Substitutions in a nanobody against a HicB-like antitoxin

The target is a HicB-like antitoxin domain-containing protein from a toxin-antitoxin system: MPHYLIEIFWSDEDDGYIATVPDLPGCSAWGKTQTEAAREIEPAMTAWIDACRKSGDPIPNPSTQARQAA

The starting binder is a nanobody, numbered sequentially along its chain rather than by an antibody scheme: QVQLVESGGGLVQPGGRLRLSCAASGFEFKRTSFQWYRQSPGTERELVAAILIHSRITDYGDSVKGRFTISRDNAKTTVYLEMNSLKPEDTATYYCSALEGASYYWGRGTQVTVSS

A model of the two together, with the target as the first chain:
Amino acid sequence: MPHYLIEIFWSDEDDGYIATVPDLPGCSAWGKTQTEAAREIEPAMTAWIDACRKSGDPIPNPSTQARQAA
Amino acid sequence: QVQLVESGGGLVQPGGRLRLSCAASGFEFKRTSFQWYRQSPGTERELVAAILIHSRITDYGDSVKGRFTISRDNAKTTVYLEMNSLKPEDTATYYCSALEGASYYWGRGTQVTVSS
Repeated sequence: MPHYLIEIFWSDEDDGYIATVPDLPGCSAWGKTQTEAAREIEPAMTAWIDACRKSGDPIPNPSTQARQAA
Repeated sequence: QVQLVESGGGLVQPGGRLRLSCAASGFEFKRTSFQWYRQSPGTERELVAAILIHSRITDYGDSVKGRFTISRDNAKTTVYLEMNSLKPEDTATYYCSALEGASYYWGRGTQVTVSS
């Protein structure tokens, strides 16, 4: 599993937290807490990447970076 | 049982437009992310557009940005791809896909041909 950036944010519209993976288009998950969203995004990432493997498509390299530590 | 069915493909002249539909059944639609991919024979599959669980977060491939628009209609449980200013290089089979939890699903595809 490559080391992808994961973003988690609150959404009033979805009444919960959304986890997204910018380098994996279409990879997102929902949770009612930040911890749940983080838990749900991991198997979503695995499923997304497994779909690439089954199709023979290249797995995206991580290219989105977190803000650098001071 | 989950199902994705694409429709709206066809033959169109360069500069034309098409609207693809992806009817999704058996999903918890509100908590499902959707994508459009395309593939021509002998090429890698290419992301065209993605729409996340949060309907305002969309992504587009560089070659289609500004010309294509992905959207979703929760009431009709349908995802759309509006394609404008079509070019011969947009010729491909277009596939709808969905990520719901830990499961990834594919539709059977619809053919789009852009030819003069």

The site spans target strands carrying F9, S11, I18, T20 and S28 to W30, with the P25–G26–C27 loop beside them. Acidic E13 and D14 sit at one edge, and a helical stretch from P43 to S55, followed by D57, forms another. The binder's CDR1 and CDR2 cover the strands and loop, while CDR3 meets that helical stretch.

Every structure and binding effect described here is a computed prediction, and none has been measured. Each variant is compared with the baseline, the best design so far, which is initially the starting nanobody.

1. We begin with A102→S in CDR3, where the binder's alanine rests against target P43. The variant scores below the baseline. Serine keeps the contact, but a hydroxyl is probably a poorer partner than a methyl for the nonpolar proline ring.

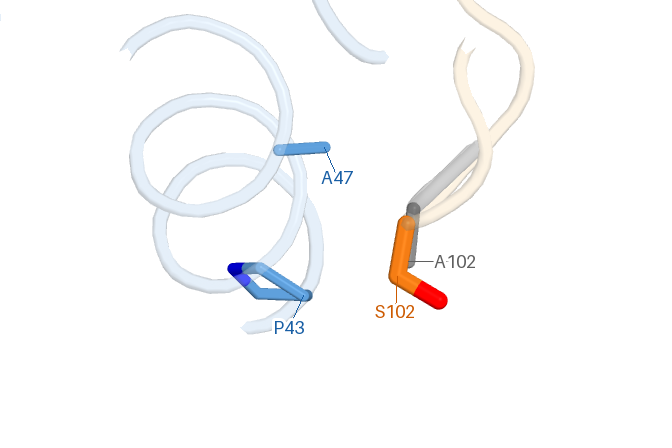
A102→S near target P43 and A47, with the old side chain gray, the new one orange and target residues blue. Throughout, dashed lines are the polar contacts of just the one model drawn; the text goes by what most predictions agree on, which may be fewer bonds.

2. Also in CDR3, L99→R replaces a leucine that lies against target C27 and A44. This substitution is predicted to weaken binding greatly, and the model finds no reliable way to place the binder. A long, charged side chain likely fits badly in this nonpolar space between loop and helix.

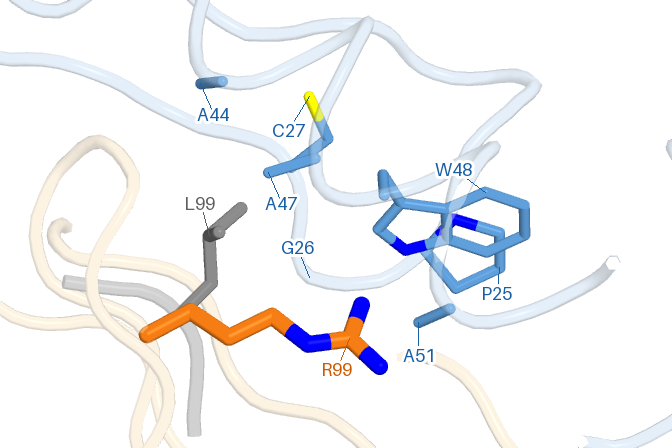
L99→R among target C27, A44, W48 and their neighbors.

3. In CDR1, R31→F changes the residue that leans on target W30. The variant is expected to be a much weaker binder, with no dependable bound structure. Arginine can lay its positive charge against a tryptophan ring, an interaction that phenylalanine cannot reproduce.

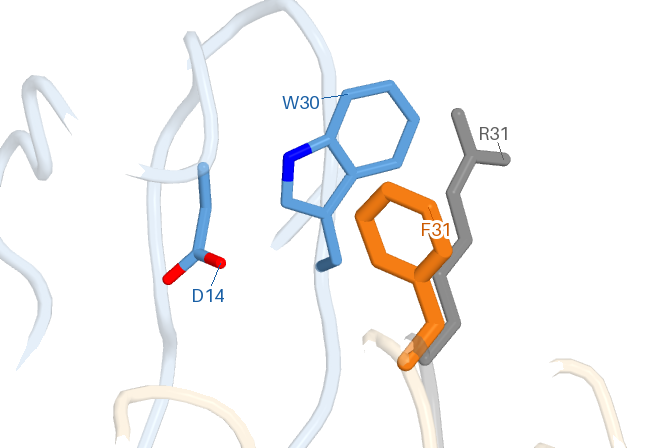
R31→F beside target W30 and D14.

4. Now we pair R31→S, at the contact with target W30, with S33→Y, where the binder's serine hydrogen-bonds to target S28 and the G26 backbone. The pair scores far below the baseline, and its position on the target is uncertain. Serine may be too short to cover W30, or tyrosine too large beside the loop; we cannot separate the two.

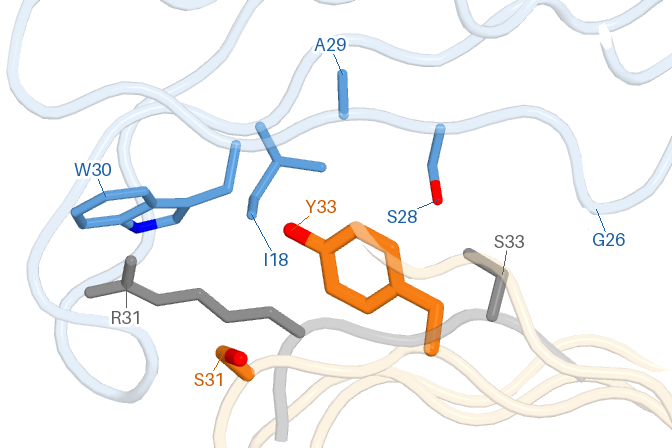
R31→S and S33→Y near target G26, S28 and W30.

5. R31→E changes the partner of target W30 and comes with S103→D, at a CDR3 serine that only grazes target A47. Together they are predicted to weaken binding severely. No convincing complex emerges. Both add negative charge against an acidic target, which may hurt, though neither is tested alone.

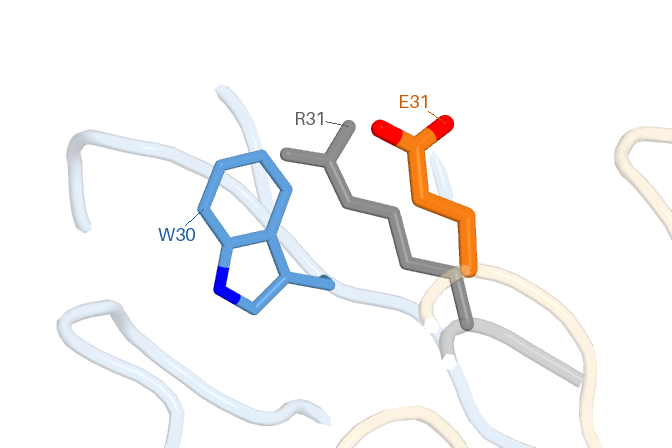
R31→E next to target W30.

6. S33→Q alters the hydrogen-bond partner of target G26 and S28, while L52→T replaces a CDR2 leucine lying across target T20, G26 and S28. We get what is expected to be a far weaker binder, and the model cannot settle on a placement. Lengthening one side chain while branching its neighbor close to the backbone may spoil their shared fit.

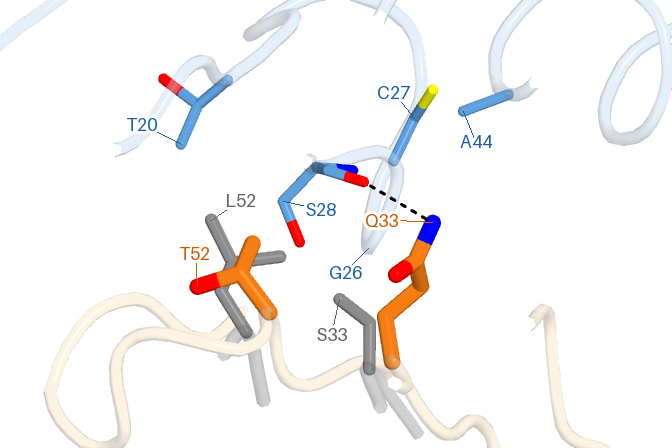
S33→Q and L52→T facing target T20, G26 and S28.

7. Two CDR2 substitutions follow: A50→G, which touches target P25, and R56→K, at the fringe of target E13. This variant scores far below the baseline and has no trustworthy docked structure. Glycine removes the methyl facing P25 and loosens the backbone, a plausible cause, but the lysine could also contribute.

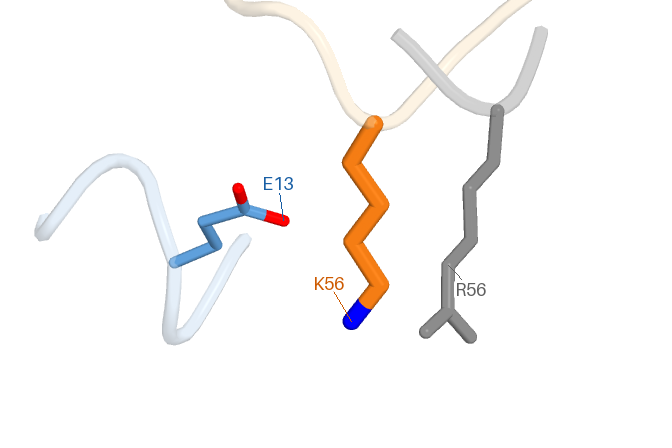
R56→K near target E13.

8. R31→K puts another positive residue at the contact with target W30. The substitution is predicted to weaken binding sharply, leaving the complex unresolved. Charge alone is apparently insufficient, so arginine's flat guanidinium group, which can stack on an aromatic ring, may be what matters.

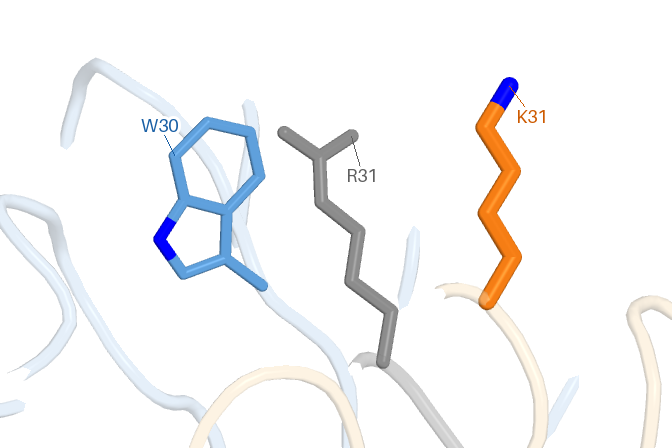
R31→K beside target W30.

9. Here R31→W, facing target W30, joins Y104→F, where the CDR3 tyrosine lies against target W48 and A51. The combination scores far below the baseline, without a credible binding arrangement. Losing arginine is the likely problem, given the single substitutions at that position, although this pair cannot establish it.

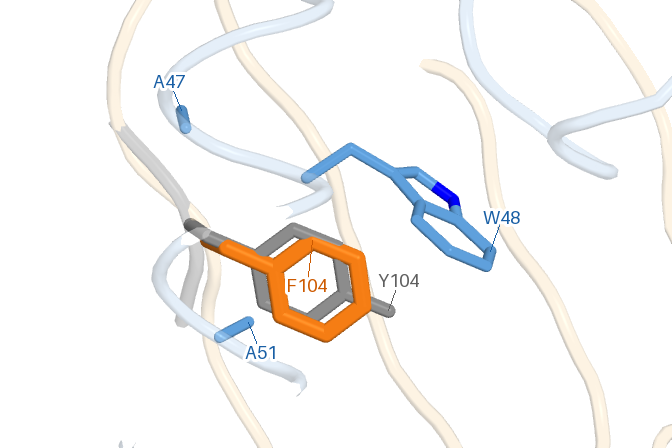
Y104→F near target A47, W48 and A51.

10. Y104→F now comes alone, removing the hydroxyl from the ring that meets target W48 and A51. The variant is expected to be a weaker binder. Phenylalanine keeps both contacts, while binder I53, over in CDR2, loses touch with target I18. The binder may shift a little, but the local contacts do not explain the decline.

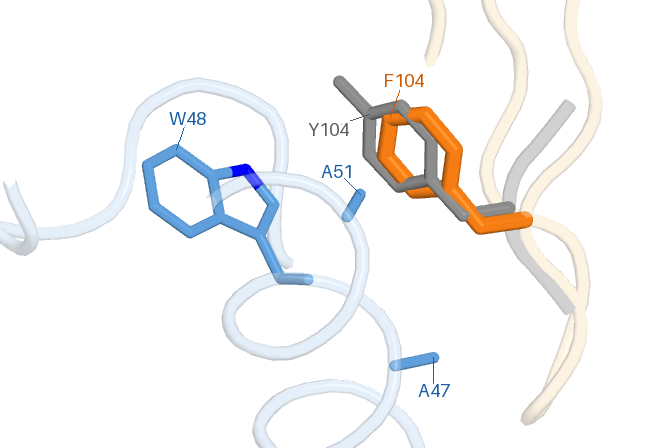
Y104→F against target W48 and A51, with A47 nearby.

11. H54→K replaces a CDR2 histidine that touches target F9 and E13 and hydrogen-bonds to D14. With it comes D59→L, at a residue in marginal contact with target P22 and P25. The pair is predicted to weaken binding greatly, and no placement is reliable. Lysine might seem suited to the acidic edge, but it may lack the shape histidine provides; the leucine's share is unknown.

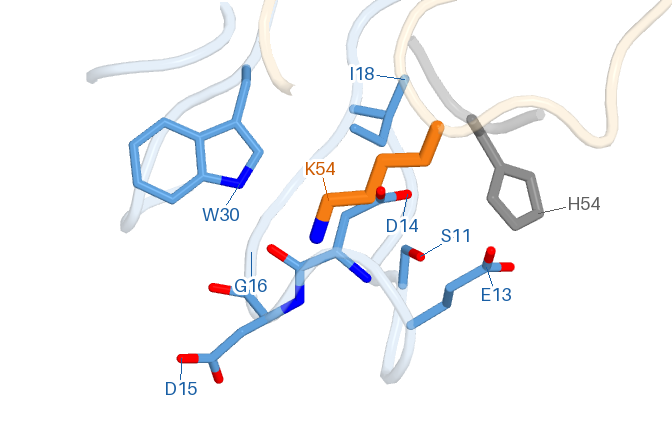
H54→K near target S11, E13 and D14, with the variant overlaid on the earlier design's bound position.

12. L52→A shortens the CDR2 side chain that spans target T20, G26 and S28. This variant scores above the baseline and takes its place. Alanine only brushes G26 and S28, but binder H54 gains a hydrogen bond to target S11, and binder D59 closes on target P25. Meanwhile, binder S33 loses its bond to S28, and Q35 loses its bond and contact with G26. Removing bulk probably lets CDR2 settle differently, outweighing those losses.

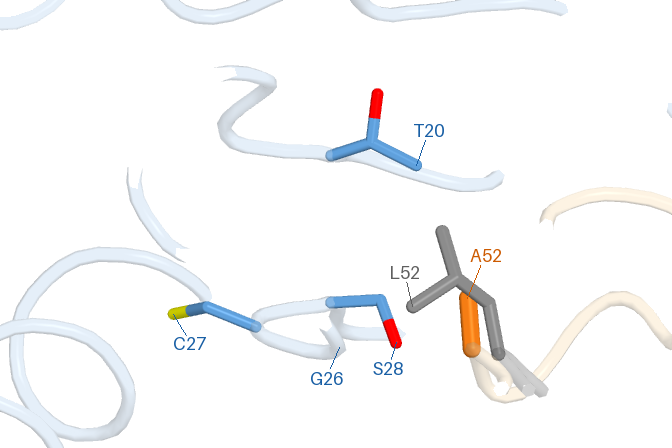
L52→A facing target T20, G26, C27 and S28.

13. With A52 in place, we try I53→Q. The isoleucine lies against target S28 and A29, and its backbone hydrogen-bonds to S28. The result is expected to be a much weaker binder, whose position the model cannot fix. Glutamine retains the backbone groups, so the likely loss is a branched, nonpolar side chain that seats this segment on the strand.

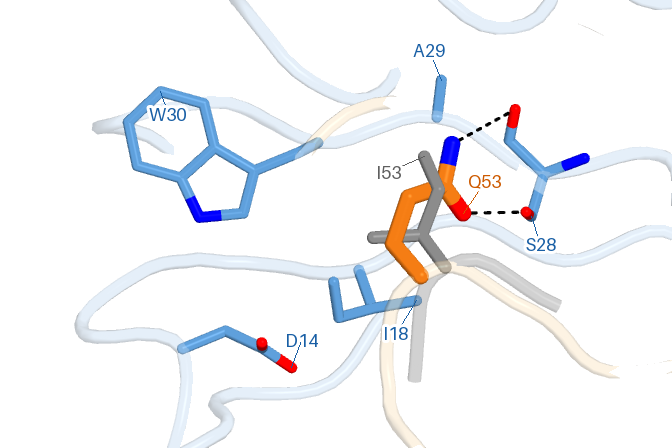
I53→Q near target I18, S28, A29 and W30.

14. A52→Y and S55→Y enlarge two CDR2 residues, the first in light contact with target G26 and S28, the second with target E13. The variant scores far below the baseline. Yet Y52 reaches T20, G26, C27 and S28, Y55 touches and hydrogen-bonds to E13, and binder Q35 again meets G26. Binder D59 loses target P25, which suggests that the added bulk props part of the interface open.

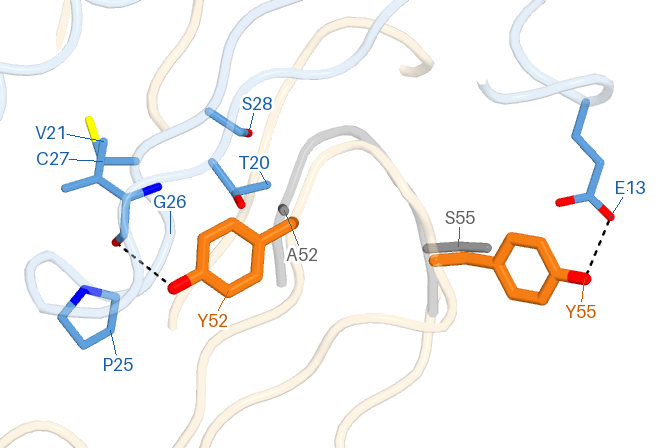
A52→Y and S55→Y near target E13, T20 and the stretch from P25 to S28.

15. S55→Y alone changes the serine that skims target E13. It is predicted to strengthen binding, and we carry it forward with A52. The tyrosine lies against E13, while binder H54 gives up its own contact there. A broad ring probably covers the glutamate's side chain better than serine does. This comparison also points to Y52 as the trouble in the preceding pair.

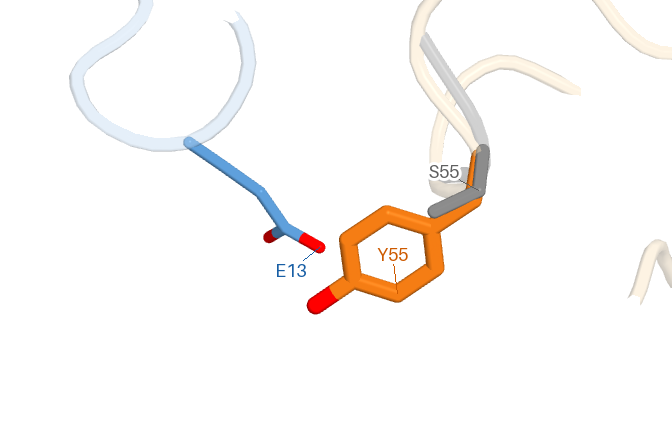
S55→Y beside target E13.

16. A50→P changes the contact with target P25, and L99→T changes a leucine that now touches target C27, A44 and W48. Together they score far below the baseline, with no well-defined complex. Proline could distort the binder's backbone, and threonine could leave the nonpolar space underfilled; either might be responsible.

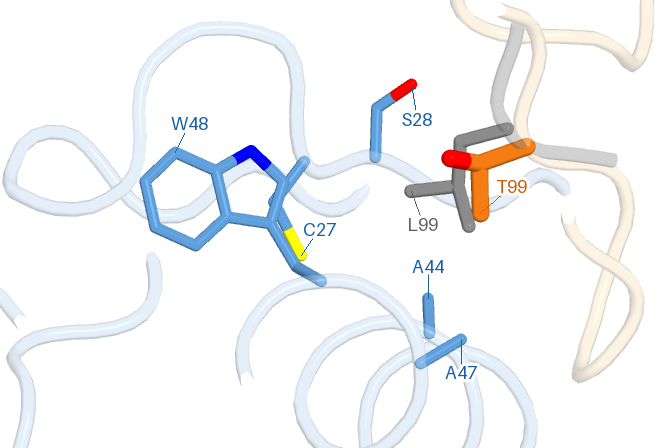
L99→T among target C27, A44 and W48.

17. We combine A52→V, at the light contact with target G26 and S28, and S103→G, at the edge of target A47. The variant is expected to be a far weaker binder, and its docking is uncertain. Valine's branching may crowd the target, consistent with alanine's advantage here, but glycine could also unsettle CDR3.

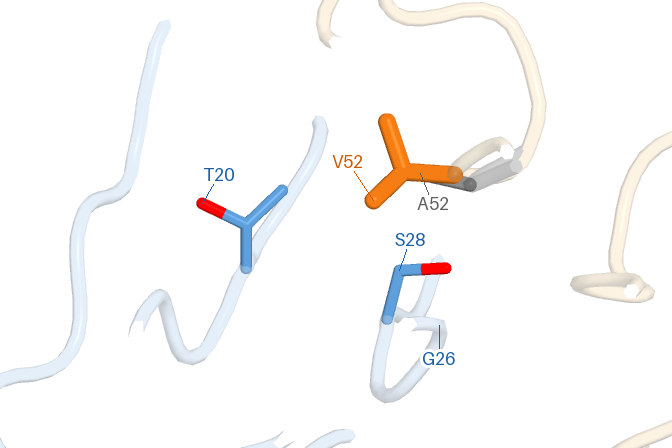
A52→V facing target T20, G26 and S28.

18. S33→N replaces the serine that touches target G26 and hydrogen-bonds to its backbone, while Y104→F changes the ring against target W48 and A51. The pair is predicted to strengthen binding and becomes the baseline. N33 touches G26 and S28 and hydrogen-bonds to S28, including its backbone. F104 keeps the helix contacts, and binder Q35 regains its bond to G26. Binder R45 loses its hydrogen bond to target S55 and salt bridge to D57, and I53 no longer rests against S28, though its backbone bond remains. Asparagine's bonds are the likelier source of the gain, since F104 alone scored lower, but that test used a different baseline.

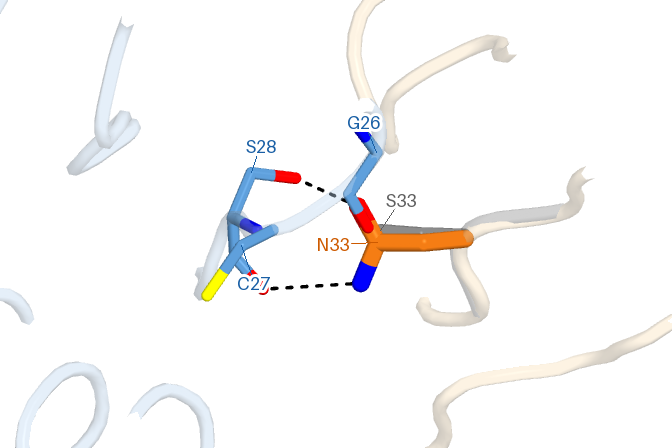
S33→N beside target G26, C27 and S28.

The best design overall carries S33→N, L52→A, S55→Y and Y104→F. It scores far above the starting nanobody, with a confidently modelled interface: QVQLVESGGGLVQPGGRLRLSCAASGFEFKRTNFQWYRQSPGTERELVAAIAIHYRITDYGDSVKGRFTISRDNAKTTVYLEMNSLKPEDTATYYCSALEGASFYWGRGTQVTVSS

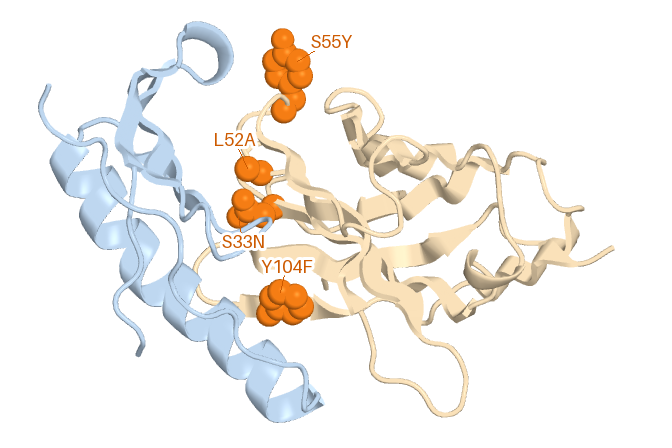
The final complex, with the target pale blue, the binder pale orange and the side chains that differ from the start as orange spheres.

So what does this target want? At the center, the predictions favor compact side chains and hydrogen bonds. Binder N33 and the I53 backbone bond to target S28, Q35 bonds to the G26 backbone, and alanine at position 52 appears to leave room for a close approach. Glutamine or tyrosine at 33, and threonine, valine or tyrosine at 52, all belong to poorly scoring pairs, although only Y52 can be singled out.

Around that center, the predictions favor arginine at binder position 31 against target W30, where even lysine scores far lower. They favor nonpolar contacts from I53 to target I18 and A29, from L99 to C27, A44 and W48, and from A102 to P43. An aromatic ring at 104 covers target W48 and A51, with no established advantage for phenylalanine. Binder L47, A50 and D59 surround target P25, and I57 meets F9. At the acidic edge, the favored design has H54 bonding to target S11 and D14, and Y55 lying against E13.

The predictions argue against replacing R31, putting polar or charged groups at 53, 99 or 102, and adding bulk at 52, even when that bulk makes more contacts.